# Interface edits in an antibody Fv designed against ribosomal protein S2

The target is 30S ribosomal protein S2 from Staphylococcus aureus, possibly a single domain of it: MAQSSGFQGLAGPRGAPDDLKKLTGVSGAIEKKFNDLGIFHYWQLAELNHDTAHQIGEEVGLPSRADGWVAQAKAMTAEAE

The starting Fv, numbered sequentially along each chain, is: VH: EVQLQQSGAELVRPGALVKLSCKASGFTITRNYIHWVKQRPEQGLEWIGRILPRLSITIYDPKFQGKASITADTSSNTAYLQLSSLTSEDTAVYYCARSGEYIDYRVMDYWGQGTSVTVSS VL: DIQMTQSPASLSVSVGETVTITCRASENINKELAWYQQKQGKSPQLLVYAASKLLDGVPSRFSGSGSGTQYSLKINSLQSEDFGNYYCQHTDQYTPPTFGGGTKLEIK

This is the structural model for those sequences.
């Protein structure tokens, strides 16, 4: 059952990239995989719907559930305003 | 044997739209990025963008935003490049190419044979 | 964007000679660089990745080197099948990949 996410990543960060390793379970290797998908900032993760977040988490090998790291990303995004 | 087979040459009018295909064999595109690269003699090689077909995640060079649309169909193991609002500047050879985790997601280890697009009034 | 400046633009050499093609990045790319060969009328083919790692099946007369902003592709004992165009490409994780302008290697 293949579902298209339709997600469009960035060609590069807008300014300095966020430190995605601050999200639980995100190693340097996992951060690199996020960056390969064009994900550099917490706000990009915070905007993901549940199904897309789950699929991206599986793609990058993140051990925690997508609900957890998405919620962390939302909190990080709110703090940076 | 890994192969990327691209669709045939296109002769199109300005303002038209063209959709190029890139069919993979010897590997599945779902676990790999498929890139598109434009080549004109005076411009060399220009990276257009890439797709991760399993999730339809795309990244474009900003220069090609609005010009190019990259899609893929994992059931047919085929990636596509759509070019819109064609002008003479779009006359080029377009390559598809693969990258994967075995080397680097940004390094293109296998290339298709190229598709010539000629935009002629 | 990271600009890749490749030199020379063209080079005429004889079979058996050793050639060096250089590529300069506008920023440190930490050895995230690939080299491609494109023979007349053909698609590009990967030769080197990570600045110095030779793809399996590429003849050992090819070698890549460099660090920081300066990189080179060396071809020892040039063979007739080596003529064509050569391109470097940065593979930095934070920017779109860009290619050098190319080097045309011609037989003389």
């Amino acid at each position: 059952m293949a579902q298209s996410s339709g997600f469009q990543g960035l060609a590069g960060p807008r300014g300095a990239p966020d430190d995605l390793k601050k999200l639980t379970g995100v190693s340097g290797a996992i951060e690199k995989k996020f960056n390969d998908l064009g994900i550099f900032h917490y706000w990009q993760l915070a905007e993901l719907n549940h199904d897309t977040a789950h699929q991206i988490g599986e793609e990058v090998g993140l051990p925690s559930r997508a609900d957890g790291w998405v919620a962390q990303a939302k909190a990080m995004t709110a703090e940076a305003e | 044997e890994v192969q990327l087979q691209q669709s045939g040459a296109e002769l199109v009018r300005p303002g038209a739209l063209v959709k190029l295909s890139c069919k993979a064999s010897g590997f599945t595109i779902t676990r790999n990025y498929i890139h598109w690269v434009k080549q004109r003699p005076e411009q060399g090689l220009e990276w257009i963008g890439r797709i991760l077909p399993r999730l339809s995640i795309t990244i474009y060079d900003p220069k090609f935003q609005g010009k190019a649309s990259i899609t893929a169909d994992t059931s047919s193991n085929t990636a596509y490049l759509q070019l819109s609002s064609l002008t003479s500047e779009d006359t080029a050879v377009y390559y598809c190419a693969r990258s994967g985790e075995y080397i680097d997601y940004r390094v293109m280890d296998y290339w298709g044979q190229g598709t010539s697009v000629t935009v002629s009034s | 964007d990271i600009q890749m400046t490749q030199s020379p633009a063209s080079l005429s050499v004889s079979v058996g000679e050793t050639v060096t093609i250089t590529c300069r990045a506008s920023e440190n790319i930490n050895k995230e660089l690939a080299w491609y060969q494109q023979k007349q009328g053909k698609s590009p083919q990967l030769l080197v990745y990570a600045a110095s790692k030779l793809l399996d099946g590429v003849p050992s007369r090819f070698s890549g080197s460099g660090s920081g902003t300066q990189y080179s592709l060396k071809i020892n004992s040039l063979q007739s099948e080596d003529f064509g165009n050569y391109y470097c490409q940065h593979t930095d994780q934070y920017t779109p990949p860009t290619f050098g302008g190319g080097t045309k290697l011609e037989i003389k």

All structures and binding outcomes described here come from computation, and none has been measured.

Step 1. VH R106N is predicted to impair binding. In the reference, this CDR-H3 arginine forms a salt bridge with target D36, despite lying near the like-charged target K32. The shorter, neutral asparagine keeps no stable contact, and VH L55 loses a hydrogen bond to target S5. New hydrogen bonds from VL Y94 to target N35 and from VL T95 to target A11 apparently do not make up for the lost charge pair. The starting design remains the reference.

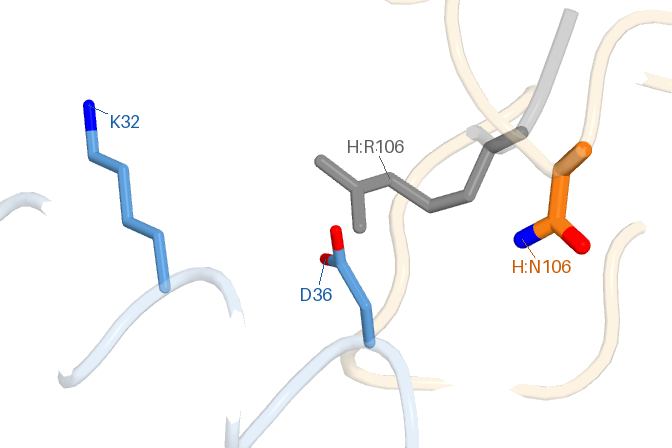
VH R106N is shown with target K32 and D36, the old side chain in gray, the new one in orange and target residues in blue. Here and below, any dashes link polar atoms that lie close in one sampled model; only those that persist from model to model count as bonds in the text.

Step 2. With VH L55T, VH R106E and VL P96V, the modelled interface deteriorates sharply. The variant cannot be placed reliably on the target. In the reference, VH L55 rests against target Q55 and E59, and VL P96 against target A11. Glutamate at VH 106 would face the acidic target D36, so repulsion is plausible, although the edits cannot be separated. None is kept.

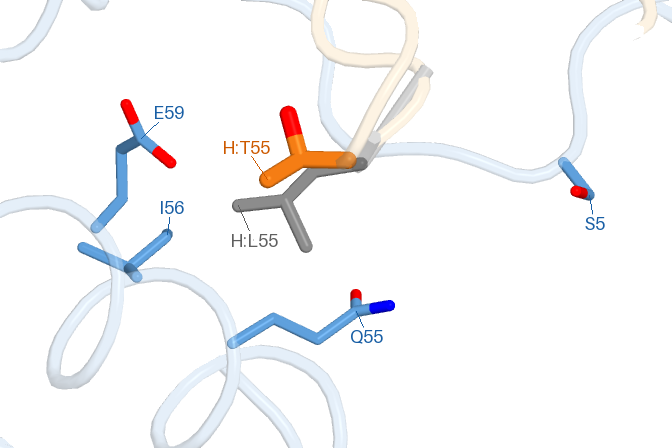
VH L55T is shown with target S5, Q55, I56 and E59.

Step 3. Computed binding goes up with VH Y105P. Tyrosine and proline at this CDR-H3 position both lie against target D36, so the contacts do not explain the gain. The large aromatic side chain is evidently dispensable here. This variant becomes the reference.

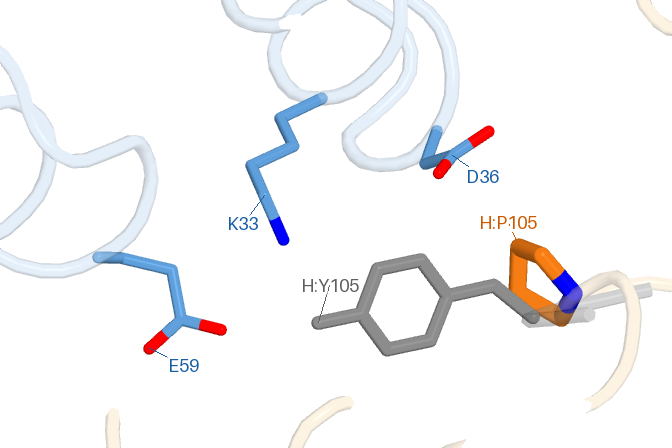
VH Y105P is shown with target K33, D36 and E59.

Step 4. VH L55F with VH P105H leaves the modelled interaction about as strong as before. In CDR-H2, leucine touches target Q55, I56 and E59, whereas phenylalanine touches Q55 and E58. Histidine preserves the contact with target D36. VH R54 gains a salt bridge with target E58, while VH I57 loses target I56. Both edits may be tolerated, or their effects may cancel, and the reference stands.

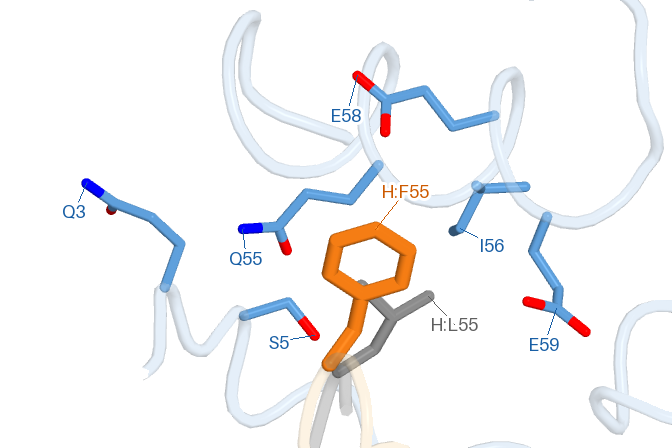
VH L55F is shown with target Q55, I56, E58 and E59.

Step 5. The combination of VH R54I, I57T and D104E is predicted to impair binding severely. Isoleucine at VH 54 cannot retain the salt bridge with target E59 and only grazes the surface. Threonine at VH 57 still meets target F7 and L37 but no longer I56. VH 104 goes from a marginal contact with target K32 to no stable one. The losses of charge pairing and nonpolar burial could both contribute, and the edits are discarded.

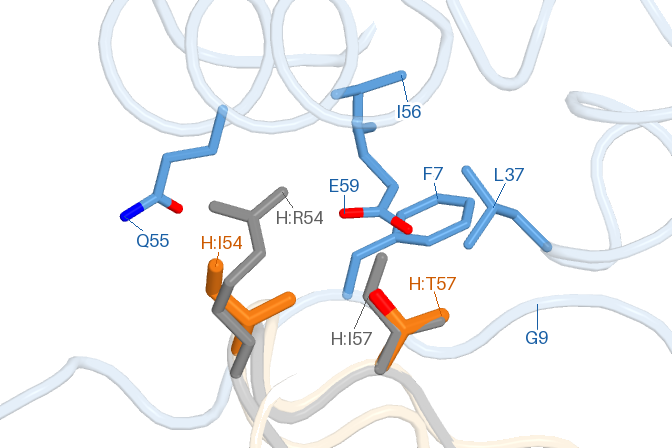
VH I57T and R54I are shown with target F7, L37, I56 and E59.

Step 6. The modelled interaction gets much weaker with VH R31K, Y33A and I57Y. No dependable binding mode emerges. In CDR-H1 of the reference, R31 only brushes target E59, while Y33 hydrogen-bonds to the backbone of target D36, which alanine cannot do. Tyrosine at VH 57 may also be too bulky for the patch formed by target F7, L37 and I56. The cause is unresolved, and the reference is retained.

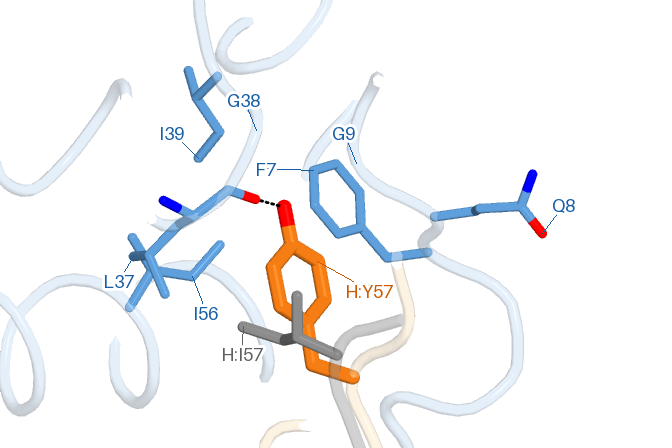
VH I57Y is shown with target F7, L37 and I56.

Step 7. When VH L52R is paired with VH I59W, computed binding goes down steeply. The position of the Fv becomes uncertain. In the reference, VH L52 touches target E59, and VH I59 fits against target G9, A11, L37 and G38. Arginine could in principle pair with the glutamate, but tryptophan may be too large for so close an approach to the target backbone. Neither edit is carried forward.

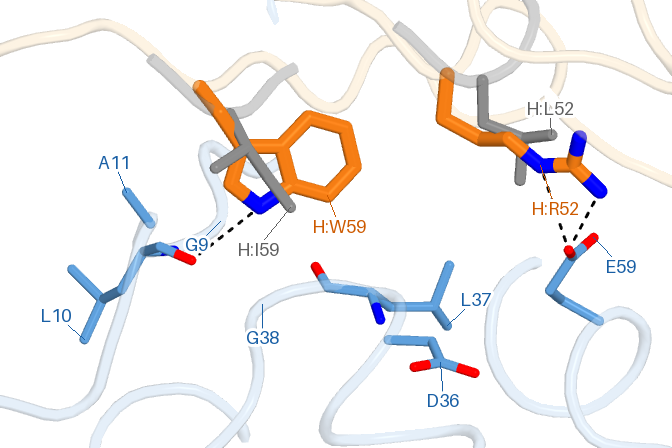
VH I59W and L52R are shown with target G9, A11, L37, G38 and E59.

Step 8. VH R31L, VH I59L and VL P96S together make the modelled interface deteriorate markedly. Leucine at VH 59 retains target G9, L37 and G38 but exchanges A11 for L10, and serine at VL 96 scarcely reaches A11. VH 31 loses its faint contact with target E59, and VH I57 loses target I56. Looser packing around target A11 is a possible cause. The reference is unchanged.

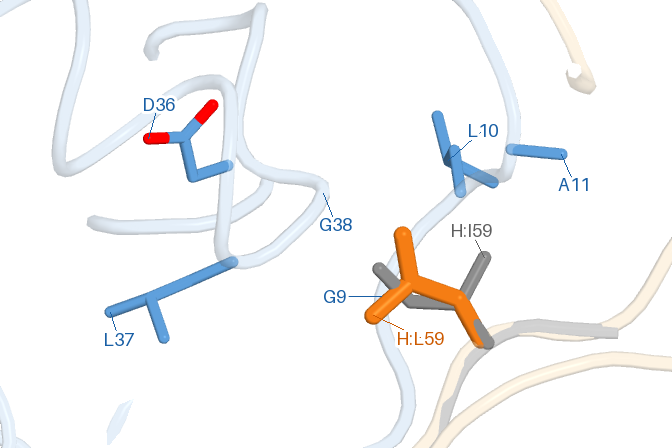
VH I59L is shown with target G9, L10, A11, L37 and G38.

Step 9. Computed binding is essentially unchanged by VH Y33F. Removing the hydroxyl eliminates the hydrogen bond to the backbone of target D36, and the ring instead leans on target L37. The hydrogen bond therefore seems replaceable by a nonpolar contact. The reference keeps its tyrosine.

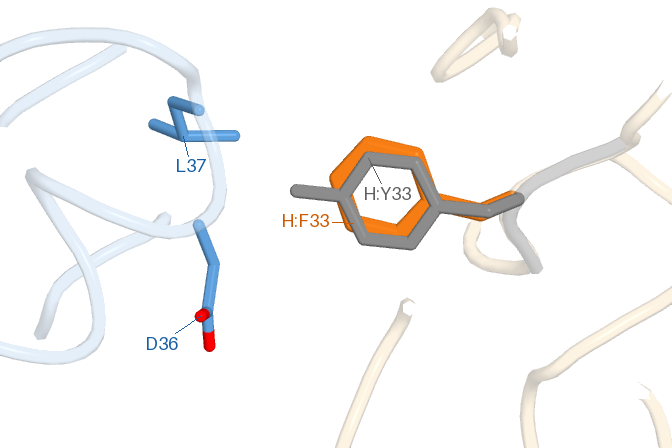
VH Y33F is shown with target D36 and L37.

Step 10. A large drop in computed binding follows VH I59E with VL Y94R. The variant has no well-defined placement. Both edits put charge on largely nonpolar surfaces: VH I59 covers target G9, A11, L37 and G38, and Y94 in CDR-L3 covers target P13, P17 and F40. Burying either charge without a partner would probably be costly. Both edits are dropped.

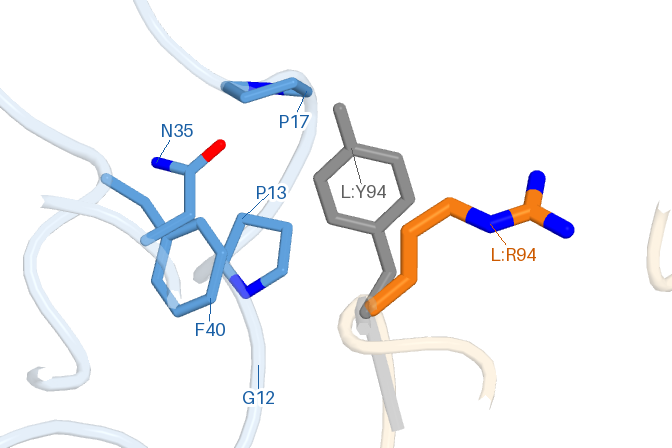
VL Y94R, with the variant laid onto the reference pose, is shown with target P13, P17 and F40.

Step 11. With VH I57T, P105S and R106T, the modelled interaction gets far weaker. Threonine at VH 57 holds target F7 but loses L37 and I56, and threonine at VH 106 gives up the salt bridge with target D36. Serine at VH 105 adds a hydrogen bond to that aspartate, and VH Y33 also settles against it, but these gains appear insufficient. The step 3 design remains the reference.

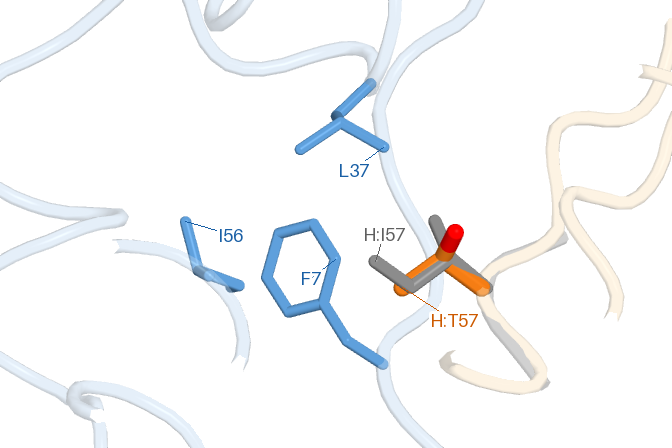
VH I57T is shown with target F7, L37 and I56.

Step 12. The set VH T30S, VH Y33W and VL D92Y is predicted to improve binding. Tryptophan trades the hydrogen bond to the target D36 backbone for contact with target L37, while VL Y94 loses target P17. Neither VH 30 nor VL 92 makes a stable contact before or after. The larger ring may cover L37 better than phenylalanine does in step 9, but indirect effects of the other edits cannot be excluded. All three enter the reference.

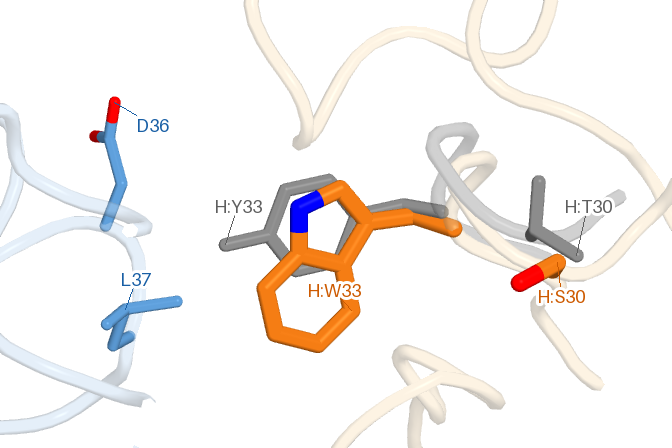
VH Y33W and T30S are shown with target D36 and L37.

Step 13. On its own, VH I57T makes computed binding go down sharply. Isoleucine in this reference spans target F7 and L37, whereas the smaller, more polar threonine reaches only F7. A new salt bridge between VH R54 and target E58 does not offset the change. This isolated edit suggests that nonpolar coverage here is important and that its loss contributes to steps 5 and 11. Isoleucine stays.

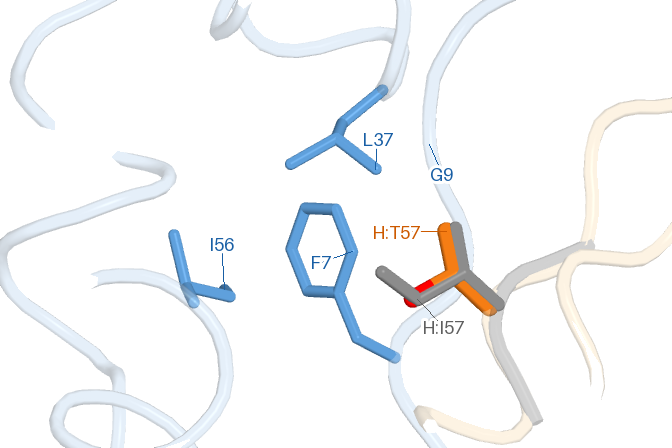
VH I57T is shown with target F7, G9, L37 and I56.

Step 14. VH I57E is predicted to impair binding greatly. The Fv no longer adopts a reliable position. A carboxylate would sit where isoleucine meets target F7 and L37, whose side chains cannot compensate it for lost water. This fits a need for a nonpolar residue, and the edit is not kept.

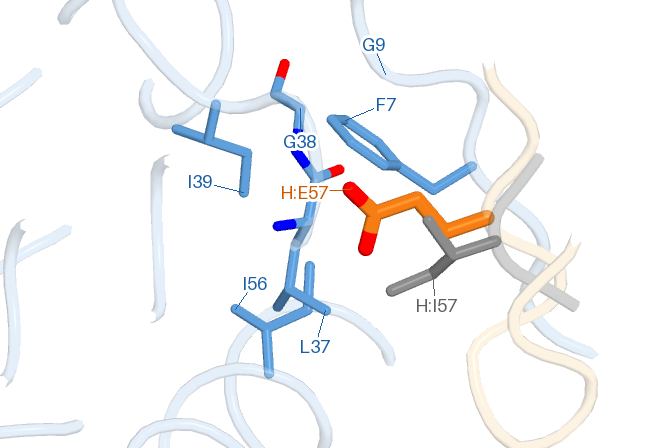
VH I57E, with the variant laid onto the reference pose, is shown with target F7, L37 and I56.

Step 15. The modelled interface deteriorates substantially with VH L52V, R54I and I59V. Valine at VH 52 loses target E59, and isoleucine at VH 54 forfeits the salt bridge to the same residue. Valine at VH 59 keeps target G9 and A11 but falls short of L37 and G38. VH W33 gains target D36 and VH L55 gains target L37 and I56, apparently without compensating for the shortened side chains. The reference holds.

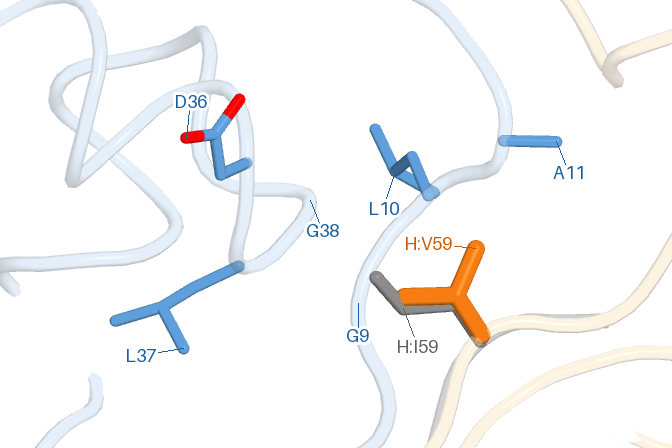
VH I59V is shown with target G9, A11, L37 and G38.

Step 16. The modelled interaction gets stronger with VH S56N and VL T95S. Asparagine preserves the main-chain hydrogen bond to target F7 and adds contact with target G6. Serine at VL 95 loses the main-chain hydrogen bond to target A11 and only skims A11 and G12. VL Y94 regains target P17, while VH L52 loses target E59. These mixed changes do not single out a cause. Both edits are kept.

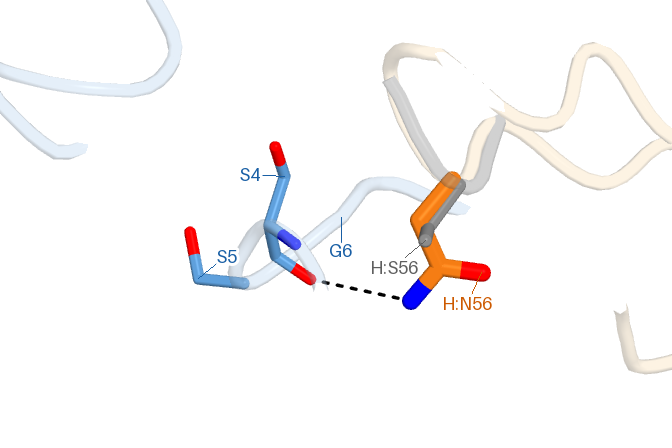
VH S56N is shown with target S4, S5 and G6.

The best design carries VH T30S, Y33W, S56N and Y105P with VL D92Y and T95S. Its interface is modelled with confidence, and it is predicted to bind far better than the starting Fv: VH: EVQLQQSGAELVRPGALVKLSCKASGFTISRNWIHWVKQRPEQGLEWIGRILPRLNITIYDPKFQGKASITADTSSNTAYLQLSSLTSEDTAVYYCARSGEYIDPRVMDYWGQGTSVTVSS VL: DIQMTQSPASLSVSVGETVTITCRASENINKELAWYQQKQGKSPQLLVYAASKLLDGVPSRFSGSGSGTQYSLKINSLQSEDFGNYYCQHTYQYSPPTFGGGTKLEIK

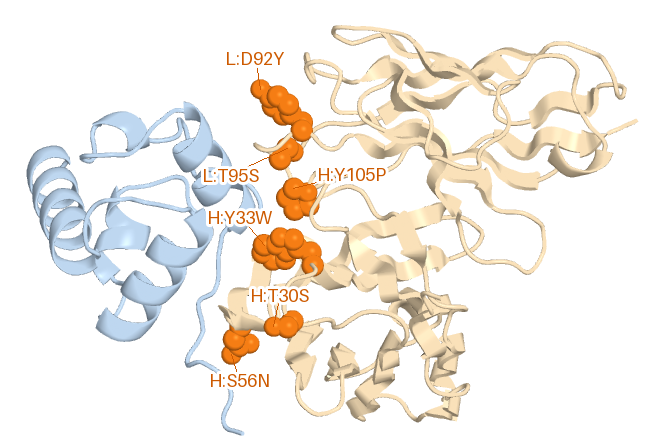
The final complex is shown with the target in pale blue, the Fv in pale orange and side chains that differ from the start as orange spheres.

The predictions favor a nonpolar center built on CDR-H2. VH I57 covers target F7 and L37, and VH I59 covers target G9, A11, L37 and G38. Around them, the main chains of VH N56 and T58 hydrogen-bond to the target loop at F7 and G9, VH Y60 and Q65 engage target Q8, and VH L55 meets target Q55 and E59. An aromatic ring suits VH 33 beside target L37, and proline suits VH 105. VL Y94 and P96 extend the nonpolar contact to target P13, P17, F40 and A11.

The target's acidic residues appear to favor arginine partners: VH R106 for D36 and VH R54 for E59. VH R50 also hydrogen-bonds to the backbone of target D36, and VH D104 pairs with target K32 in the final model, although it lies near the acidic D36.

The clearest changes to avoid are polar or charged residues at VH 57 and loss of the arginine at VH 106. The predictions also disfavor replacing VH R54, VH I59, VL Y94 or VL P96, even conservatively in the case of I59, though that evidence comes only from combined edits.